# Shaping a nanobody against a barstar-domain protein

Our target was a barstar (barnase inhibitor) domain-containing protein from Capnocytophaga.

Target sequence: MSTYIRKNALEFHVDLRNVNNERAFLSKMKETFALPDYFGYTLDGLDDCMQSLDWIEHQHVLAKFYHLDDLREHNEALYGEIRKSLDLYRTYWAGNPDPDKNVQFEY

Starting nanobody, numbered sequentially rather than by an antibody scheme: EVQLVESGGGLVQAGGSLGLSCSASGLSVSSNQMGWYRQAPGKQREFVARIARYGRTKYADTVKGRFTISRDNAKNTVYLQMNSLKPEDTAVYYCSSFVGYSGWYWGQGTLVTVSS

Backbone model:
Amino acid sequence: MSTYIRKNALEFHVDLRNVNNERAFLSKMKETFALPDYFGYTLDGLDDCMQSLDWIEHQHVLAKFYHLDDLREHNEALYGEIRKSLDLYRTYWAGNPDPDKNVQFEY
Amino acid sequence: EVQLVESGGGLVQAGGSLGLSCSASGLSVSSNQMGWYRQAPGKQREFVARIARYGRTKYADTVKGRFTISRDNAKNTVYLQMNSLKPEDTAVYYCSSFVGYSGWYWGQGTLVTVSS
């Protein structure tokens, strides 16, 4: 189970151990965050969804990613892509684009 | 260097209309999310409108149906058309952009005053 409610925060847990390519990452994100039907399985589409989170009603959201560093040794290109995406989302939400929604990323 | 410069603010009567412009340099308005926020005295900054780089728009409930965000890629400019203005719309309006790994950018603001 990749979603939890803890301390008034909705937590999302993403285990990257078996994510070996970009499509697998996109599918894991689709499943974990219940991305909307307009999600088109591209990194650009993921960015649009993760910079919105409109379908998630909880005011406080924590996204945790596990085993990202394991990819570095076996698929450095995918590691770089995922790391760039997560850095982007963390920076986006740190700017407080929605004062009623706090979104944090751990990786 | 990224710069966002707002213009078009002023005094307007309730029920009136006003158009704001945001001239951008150092970024392309067609390639980055652009938005408008506002801050009234003594209040926190409030989201007004956003246009995603692919053109999807979003509005705060308090302005939906009255305000329209748009962009002109040739002029590298973002607009906020404000109709049916109310005294509650009085605020300093800020243009914003989120630019990939560079982060958030904000303009200096333009004051809109709506008198009753």

Every structure and binding outcome here was computed, not measured.

## The CDR3 contact with the target's helix

Let's begin with F98T. It was predicted to help binding. In the binder's CDR3, Phe98 had rested against the target's Leu88, Thr91 and Tyr92, and the smaller threonine kept those partners while the pose shifted. The binder's Gln33 moved its hydrogen bond from target Tyr92 to Gln51, and binder Arg50 gained a salt bridge to target Asp48. Perhaps removing the ring let the nanobody settle more favorably. This mutant became the current lead.

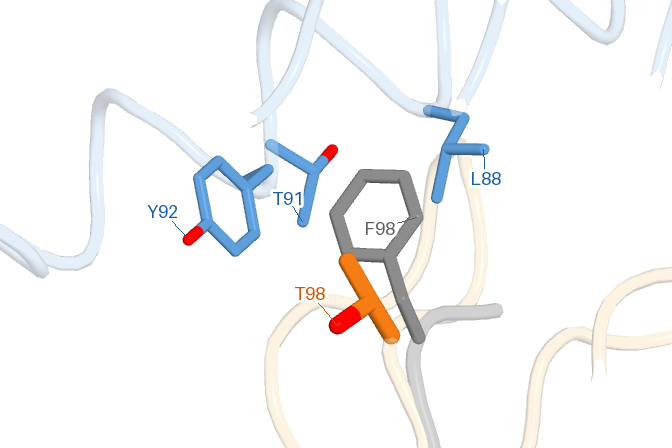
F98T, with the old side chain in gray, the new one in orange, and target Leu88, Thr91 and Tyr92 in blue. Each close-up shows one of several predicted models, with close polar atoms joined by dashes; only those that persist from model to model count as bonds in the text.

## CDR2 and the acidic patch

For the mutant combining R53Q, Y54R and T98M, predicted affinity declined steeply. In the current lead's CDR2, Arg53 made a salt bridge to target Asp47 and a hydrogen bond to Ser85, while binder Tyr54 lay against target Leu43 and Asp44 and hydrogen-bonded to Glu81. The mutant could not be placed reliably, and we couldn't blame any single mutation.

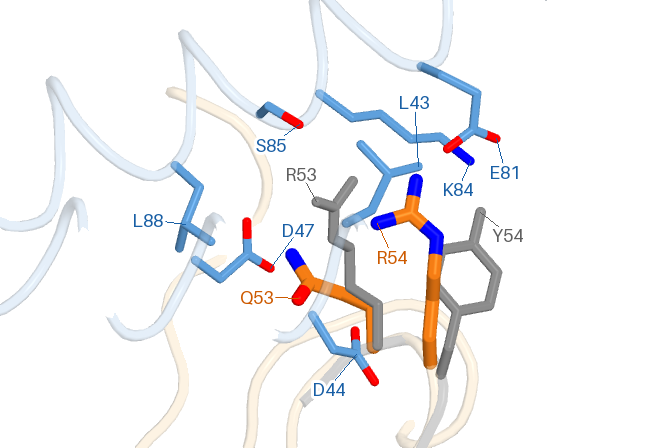
Y54R and R53Q, shown with target residues including Asp44, Asp47, Glu81 and Ser85.

With R53K alone, the predicted binding outlook was strongly negative. Again, no trustworthy pose emerged. Lysine kept the positive charge, so charge was apparently not enough. Arginine's longer reach and broad guanidinium group may have been needed to engage target Asp47 and Ser85 together.

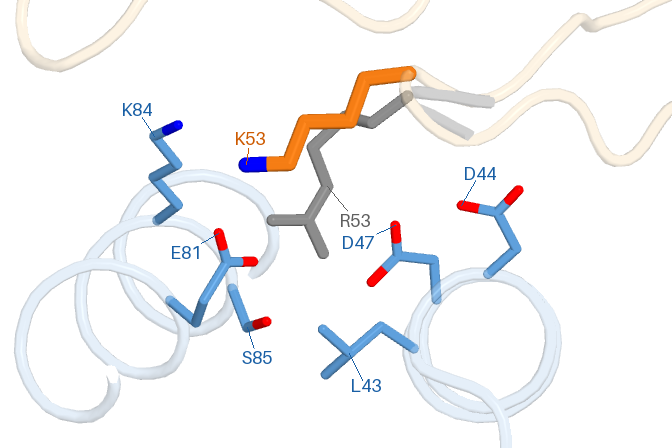
R53K, shown with target residues including Asp47 and Ser85.

Next came A52H, T98L and Y101P together, and their modelled binding surpassed that of the current lead. Binder Ala52 had touched only target Asp44, whereas histidine also reached Asp47 and Asp48. In CDR3, Leu98 kept threonine's partners, and Pro101, like the tyrosine before it, met target Asp87. The backbone of binder Arg53 gained a hydrogen bond to target Asp44, and binder Lys58 replaced Arg50 in the salt bridge to target Asp48. Fuller coverage of the acidic patch was a plausible cause, though no mutation was isolated. All three were carried forward.

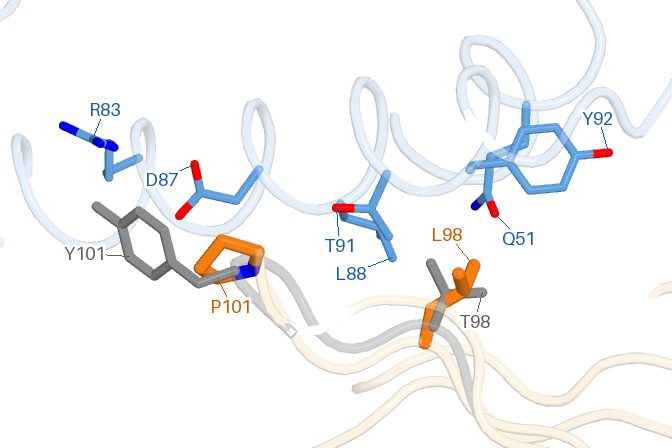
T98L and Y101P, shown with target residues including Asp87, Leu88, Thr91 and Tyr92.

## Where CDR1 and CDR3 meet the target

Combining Q33E, L98F and P101H left the nanobody a much weaker predicted binder. The pose shifted, and binder residue 33, in CDR1, traded target Gln51 and Leu88 for Tyr92. The binder's Phe98 kept leucine's partners, while its His101 met target Lys84 and Leu88 instead of Asp87. Binder His52 and Arg53 gained bonds to target Asp48 but lost contacts with Asp44, suggesting that CDR2 had slipped to a poorer position.

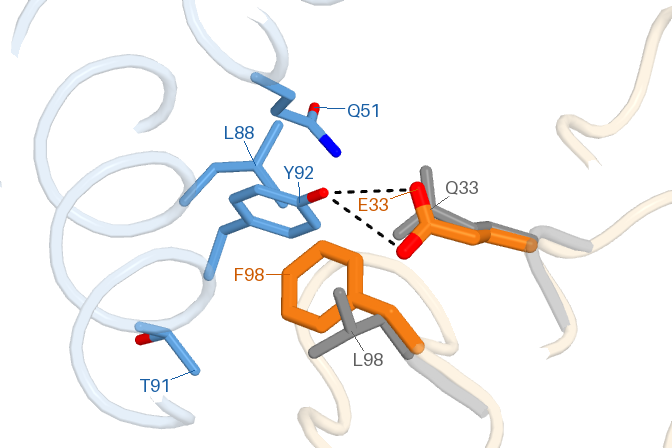
L98F and Q33E, shown with target Gln51, Leu88, Thr91 and Tyr92.

Let's talk about L98F by itself. It left predicted binding about the same. The ring kept target Leu88, Thr91 and Tyr92 and added Gln51. Here too the pose shifted and binder His52 left target Asp44 and Asp47, so neither phenylalanine nor those lost histidine contacts alone explained the previous drop. The current lead kept leucine.

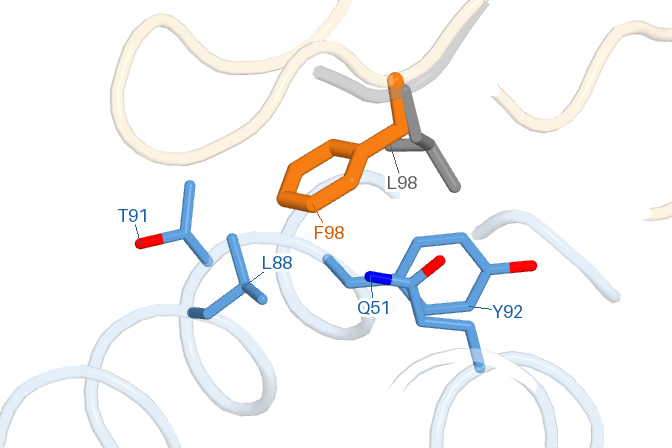
L98F, shown with target Gln51, Leu88, Thr91 and Tyr92.

For the mutant with Q33E, H52A and L98F, computed affinity fell sharply. In a shifted pose, binder Glu33 again turned to target Tyr92, binder Ala52 only grazed target Asp48, and position 98 kept its partners. Binder Arg53 gained a salt bridge to target Asp44 but lost its hydrogen bond to Ser85. Suspicion fell on Q33E, since a negative charge might suit this acidic surface poorly, but it was never tested alone.

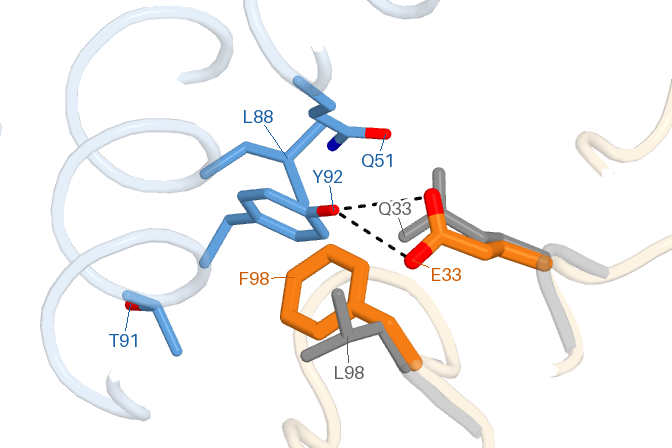
L98F and Q33E, alongside target Gln51, Leu88, Thr91 and Tyr92.

With L98I, the predicted outlook was positive. Isoleucine sat against the same target Leu88, Thr91 and Tyr92. Binder Arg50 regained its salt bridge to target Asp48, and binder Arg53 added a hydrogen bond to the backbone of target Glu81, though binder Trp104 lost one to the backbone of target Thr91. Like threonine, isoleucine branches close to the main chain, and that shape may have suited this patch. This mutant became the current lead.

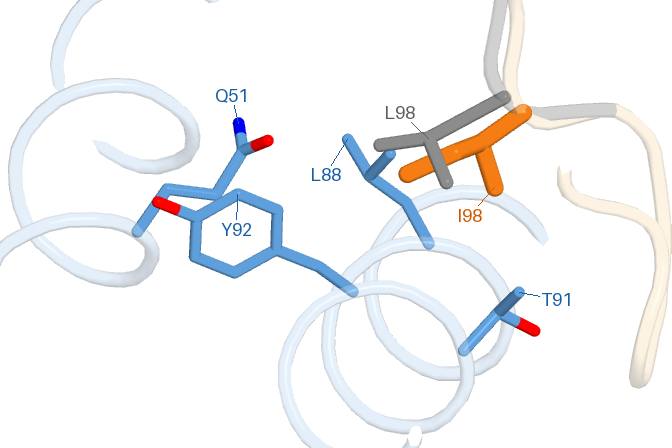
L98I, shown with target Gln51, Leu88, Thr91 and Tyr92.

## Around the tip of CDR2

With Y54I, I98V and S102G together, expected binding trailed far behind that of the current lead. The mutations removed the binder's ring from target Leu43 and Asp44, shortened the side chain facing target Leu88, and took away a serine that had only brushed target Thr91. With no dependable pose and several changes at once, we couldn't judge valine, which shares isoleucine's branching.

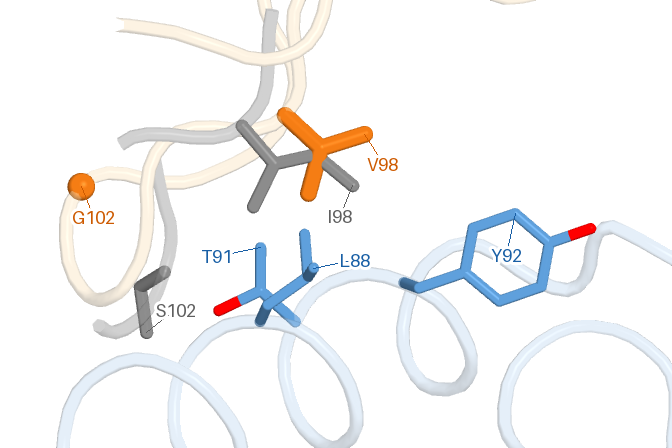
I98V and S102G, shown with target Leu88, Thr91 and Tyr92.

R53Y made the nanobody a weaker binder in the prediction. Arg53 had formed salt bridges to target Asp47 and Glu81, hydrogen-bonded to Ser85 and leaned against Lys84. Tyrosine kept only the Lys84 contact, and binder Tyr54 lost its hydrogen bonds too. The binder's His52 and Arg56 made new bonds to the acidic patch, but these apparently couldn't compensate.

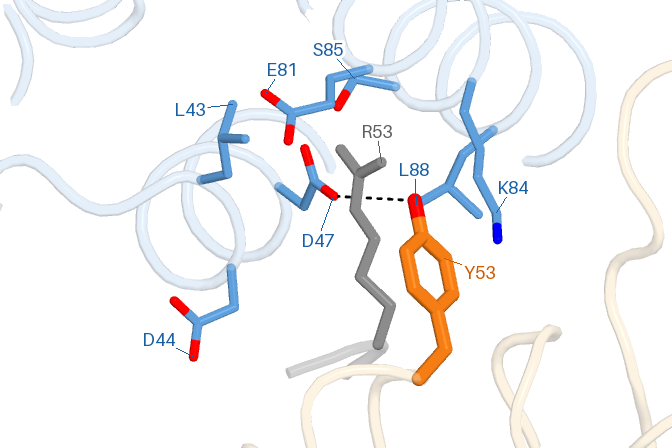
R53Y, shown with target residues including Asp47, Glu81, Lys84 and Ser85.

Now let's take R56V. It was predicted to hurt binding badly. Binder Arg56 had stretched over target Asp44 and Gly45, hydrogen-bonding to Asp44 through its backbone and pairing its charge with Asp48. Valine made no lasting contact with the target, presumably because it was too short and had no charge to offer.

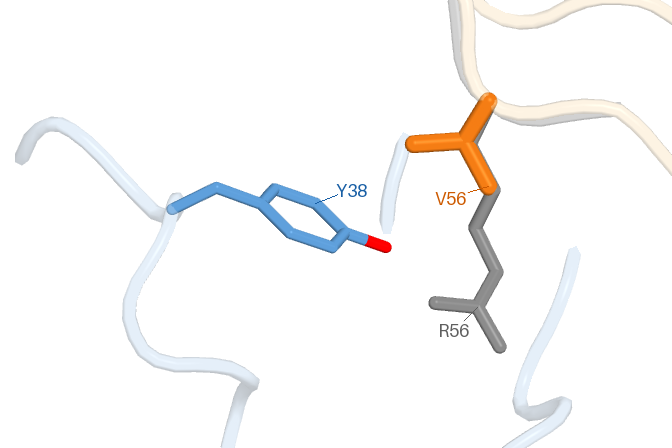
R56V, shown with target Tyr38.

For R53K, this time made in the newer lead, predicted affinity dropped steeply. As before, the mutant had no reliable placement. Lysine's compact amino group probably couldn't span target Asp47, Glu81 and Ser85 as arginine had, and the same result in different backgrounds strengthened that reading.

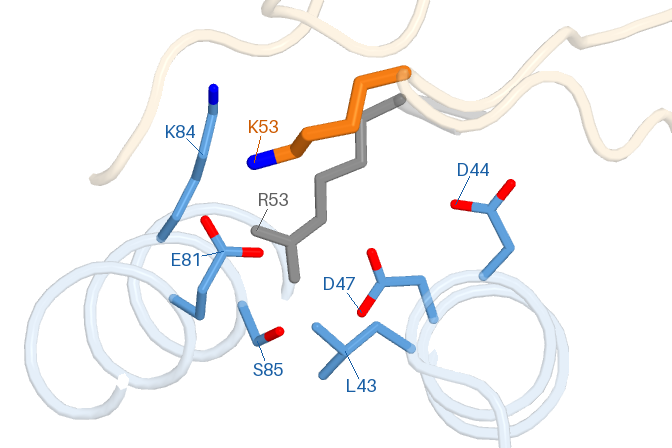
R53K, shown with target residues including Asp47, Glu81 and Ser85.

## The CDR1 and CDR3 flank

Q33L left the nanobody a far weaker predicted binder. Leucine preserved the contact with target Leu88 but couldn't make glutamine's hydrogen bond to target Gln51. With no other contact changes apparent, this suggested that the position needed its polar amide as well as its bulk.

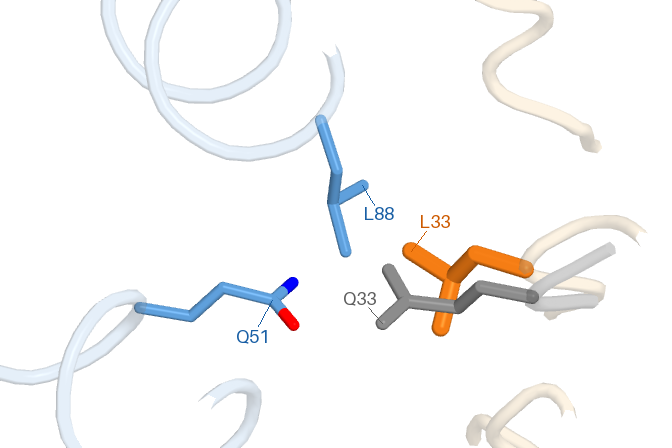
Q33L, shown with target Gln51 and Leu88.

Modelled binding by the G103N mutant resembled that of the current lead. Glycine and asparagine both just skimmed target Thr91, so this edge of CDR3 seemed to have room for a side chain without benefiting from this one. Glycine stayed.

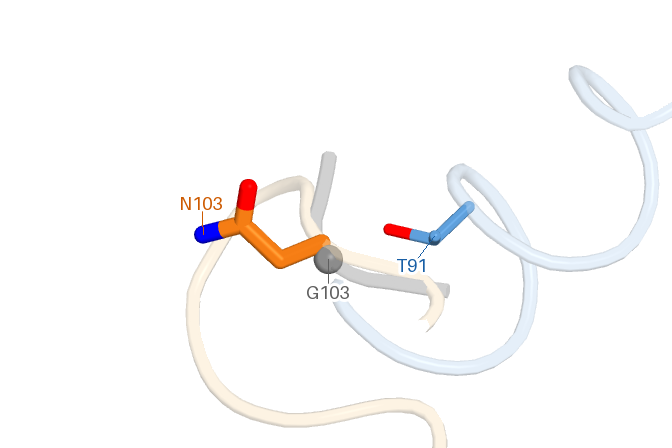
G103N, shown with target Thr91.

## CDR2 between the target's helices

Y54H made for a much weaker binder, by prediction. Histidine stayed against target Asp44, kept the backbone hydrogen bond and even added one from its side chain. But it lost tyrosine's contact with target Leu43 and its hydrogen bond to Glu81. The smaller ring probably couldn't reach across to both stretches of helix.

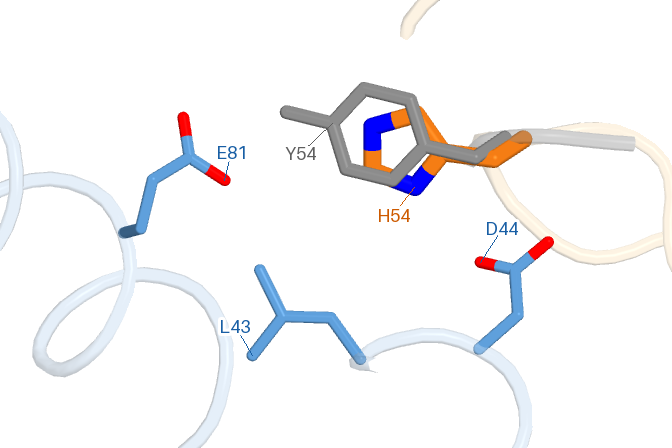
Y54H, shown with target Leu43, Asp44 and Glu81.

Let's turn to R53K with P101G and S102R. Together they were predicted to damage binding severely, and no credible pose was found. Binder Pro101 and Ser102 had made only glancing contact around target Thr91. Since R53K alone had caused a large drop, it could account for this one, leaving the effects of the CDR3 mutations unknown.

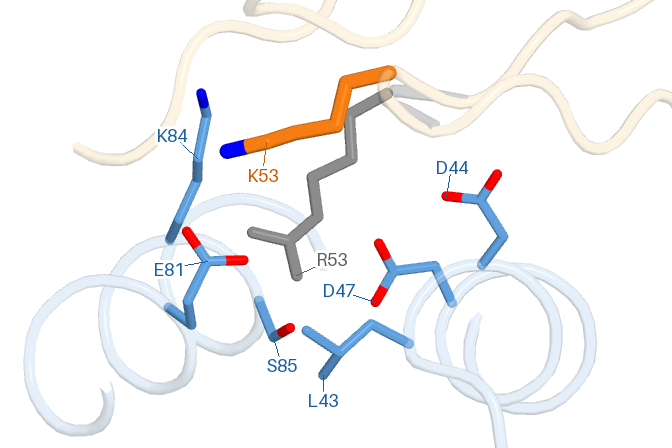
R53K, alongside target residues including Asp44, Asp47, Glu81 and Ser85.

For Y54I alone, computed affinity declined sharply. Isoleucine still touched target Asp44, but the Leu43 contact and the hydrogen bonds to Asp44 and Glu81 disappeared. Next door, binder Arg53 lost its salt bridge to target Asp47 and sat near the like charge of target Lys84. Tyrosine may therefore have helped position its neighbor as well.

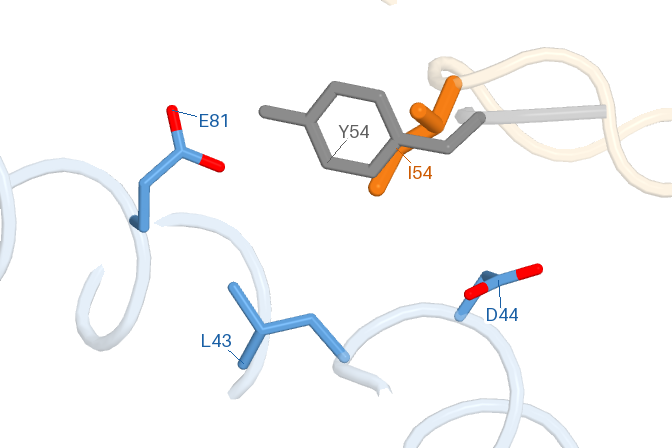
Y54I, shown with target Leu43, Asp44 and Glu81.

## The whole interface

The best design was the lead that emerged from L98I, carrying A52H, F98I and Y101P relative to the start. Its predicted binding was far better than the starting nanobody's, and its interface was modelled with confidence.

Final sequence: EVQLVESGGGLVQAGGSLGLSCSASGLSVSSNQMGWYRQAPGKQREFVARIHRYGRTKYADTVKGRFTISRDNAKNTVYLQMNSLKPEDTAVYYCSSIVGPSGWYWGQGTLVTVSS

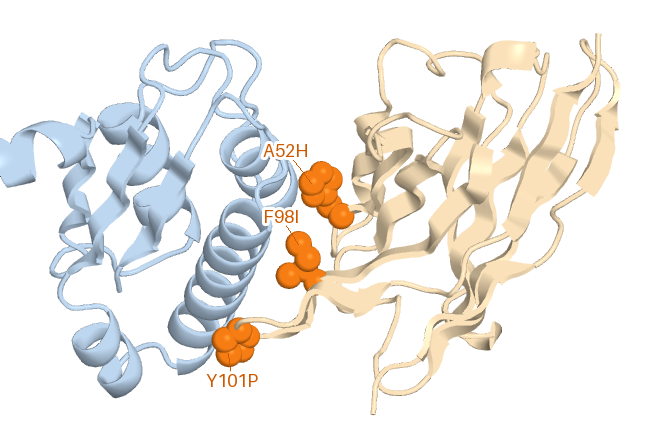
The whole final complex, with the target in pale blue, the binder in pale orange, and side chains that differ from the start as orange spheres.

So what did this target want from a binder? The predictions favored a positively charged, hydrogen-bonding CDR2 over the target's Asp44, Asp47, Asp48 and Glu81. On the binder, that meant arginine at 53 and 56 and tyrosine at 54, with Arg50 and Lys58 supplying further salt bridges. The binder's His52 and Pro101 arrived in a favorable combination, but neither earned credit alone.

Against the target's Leu88, Thr91 and Tyr92, the predictions favored a branched, nonpolar isoleucine at binder position 98, with the binder's Trp104 also resting on target Tyr92. At binder position 33, they favored glutamine, hydrogen-bonded to target Gln51.

What they argued against in the binder was lysine or tyrosine at 53, histidine or isoleucine at 54, valine at 56, and leucine, or possibly glutamate, at 33. At these positions, keeping only the charge, a ring or the bulk was not enough to preserve predicted binding.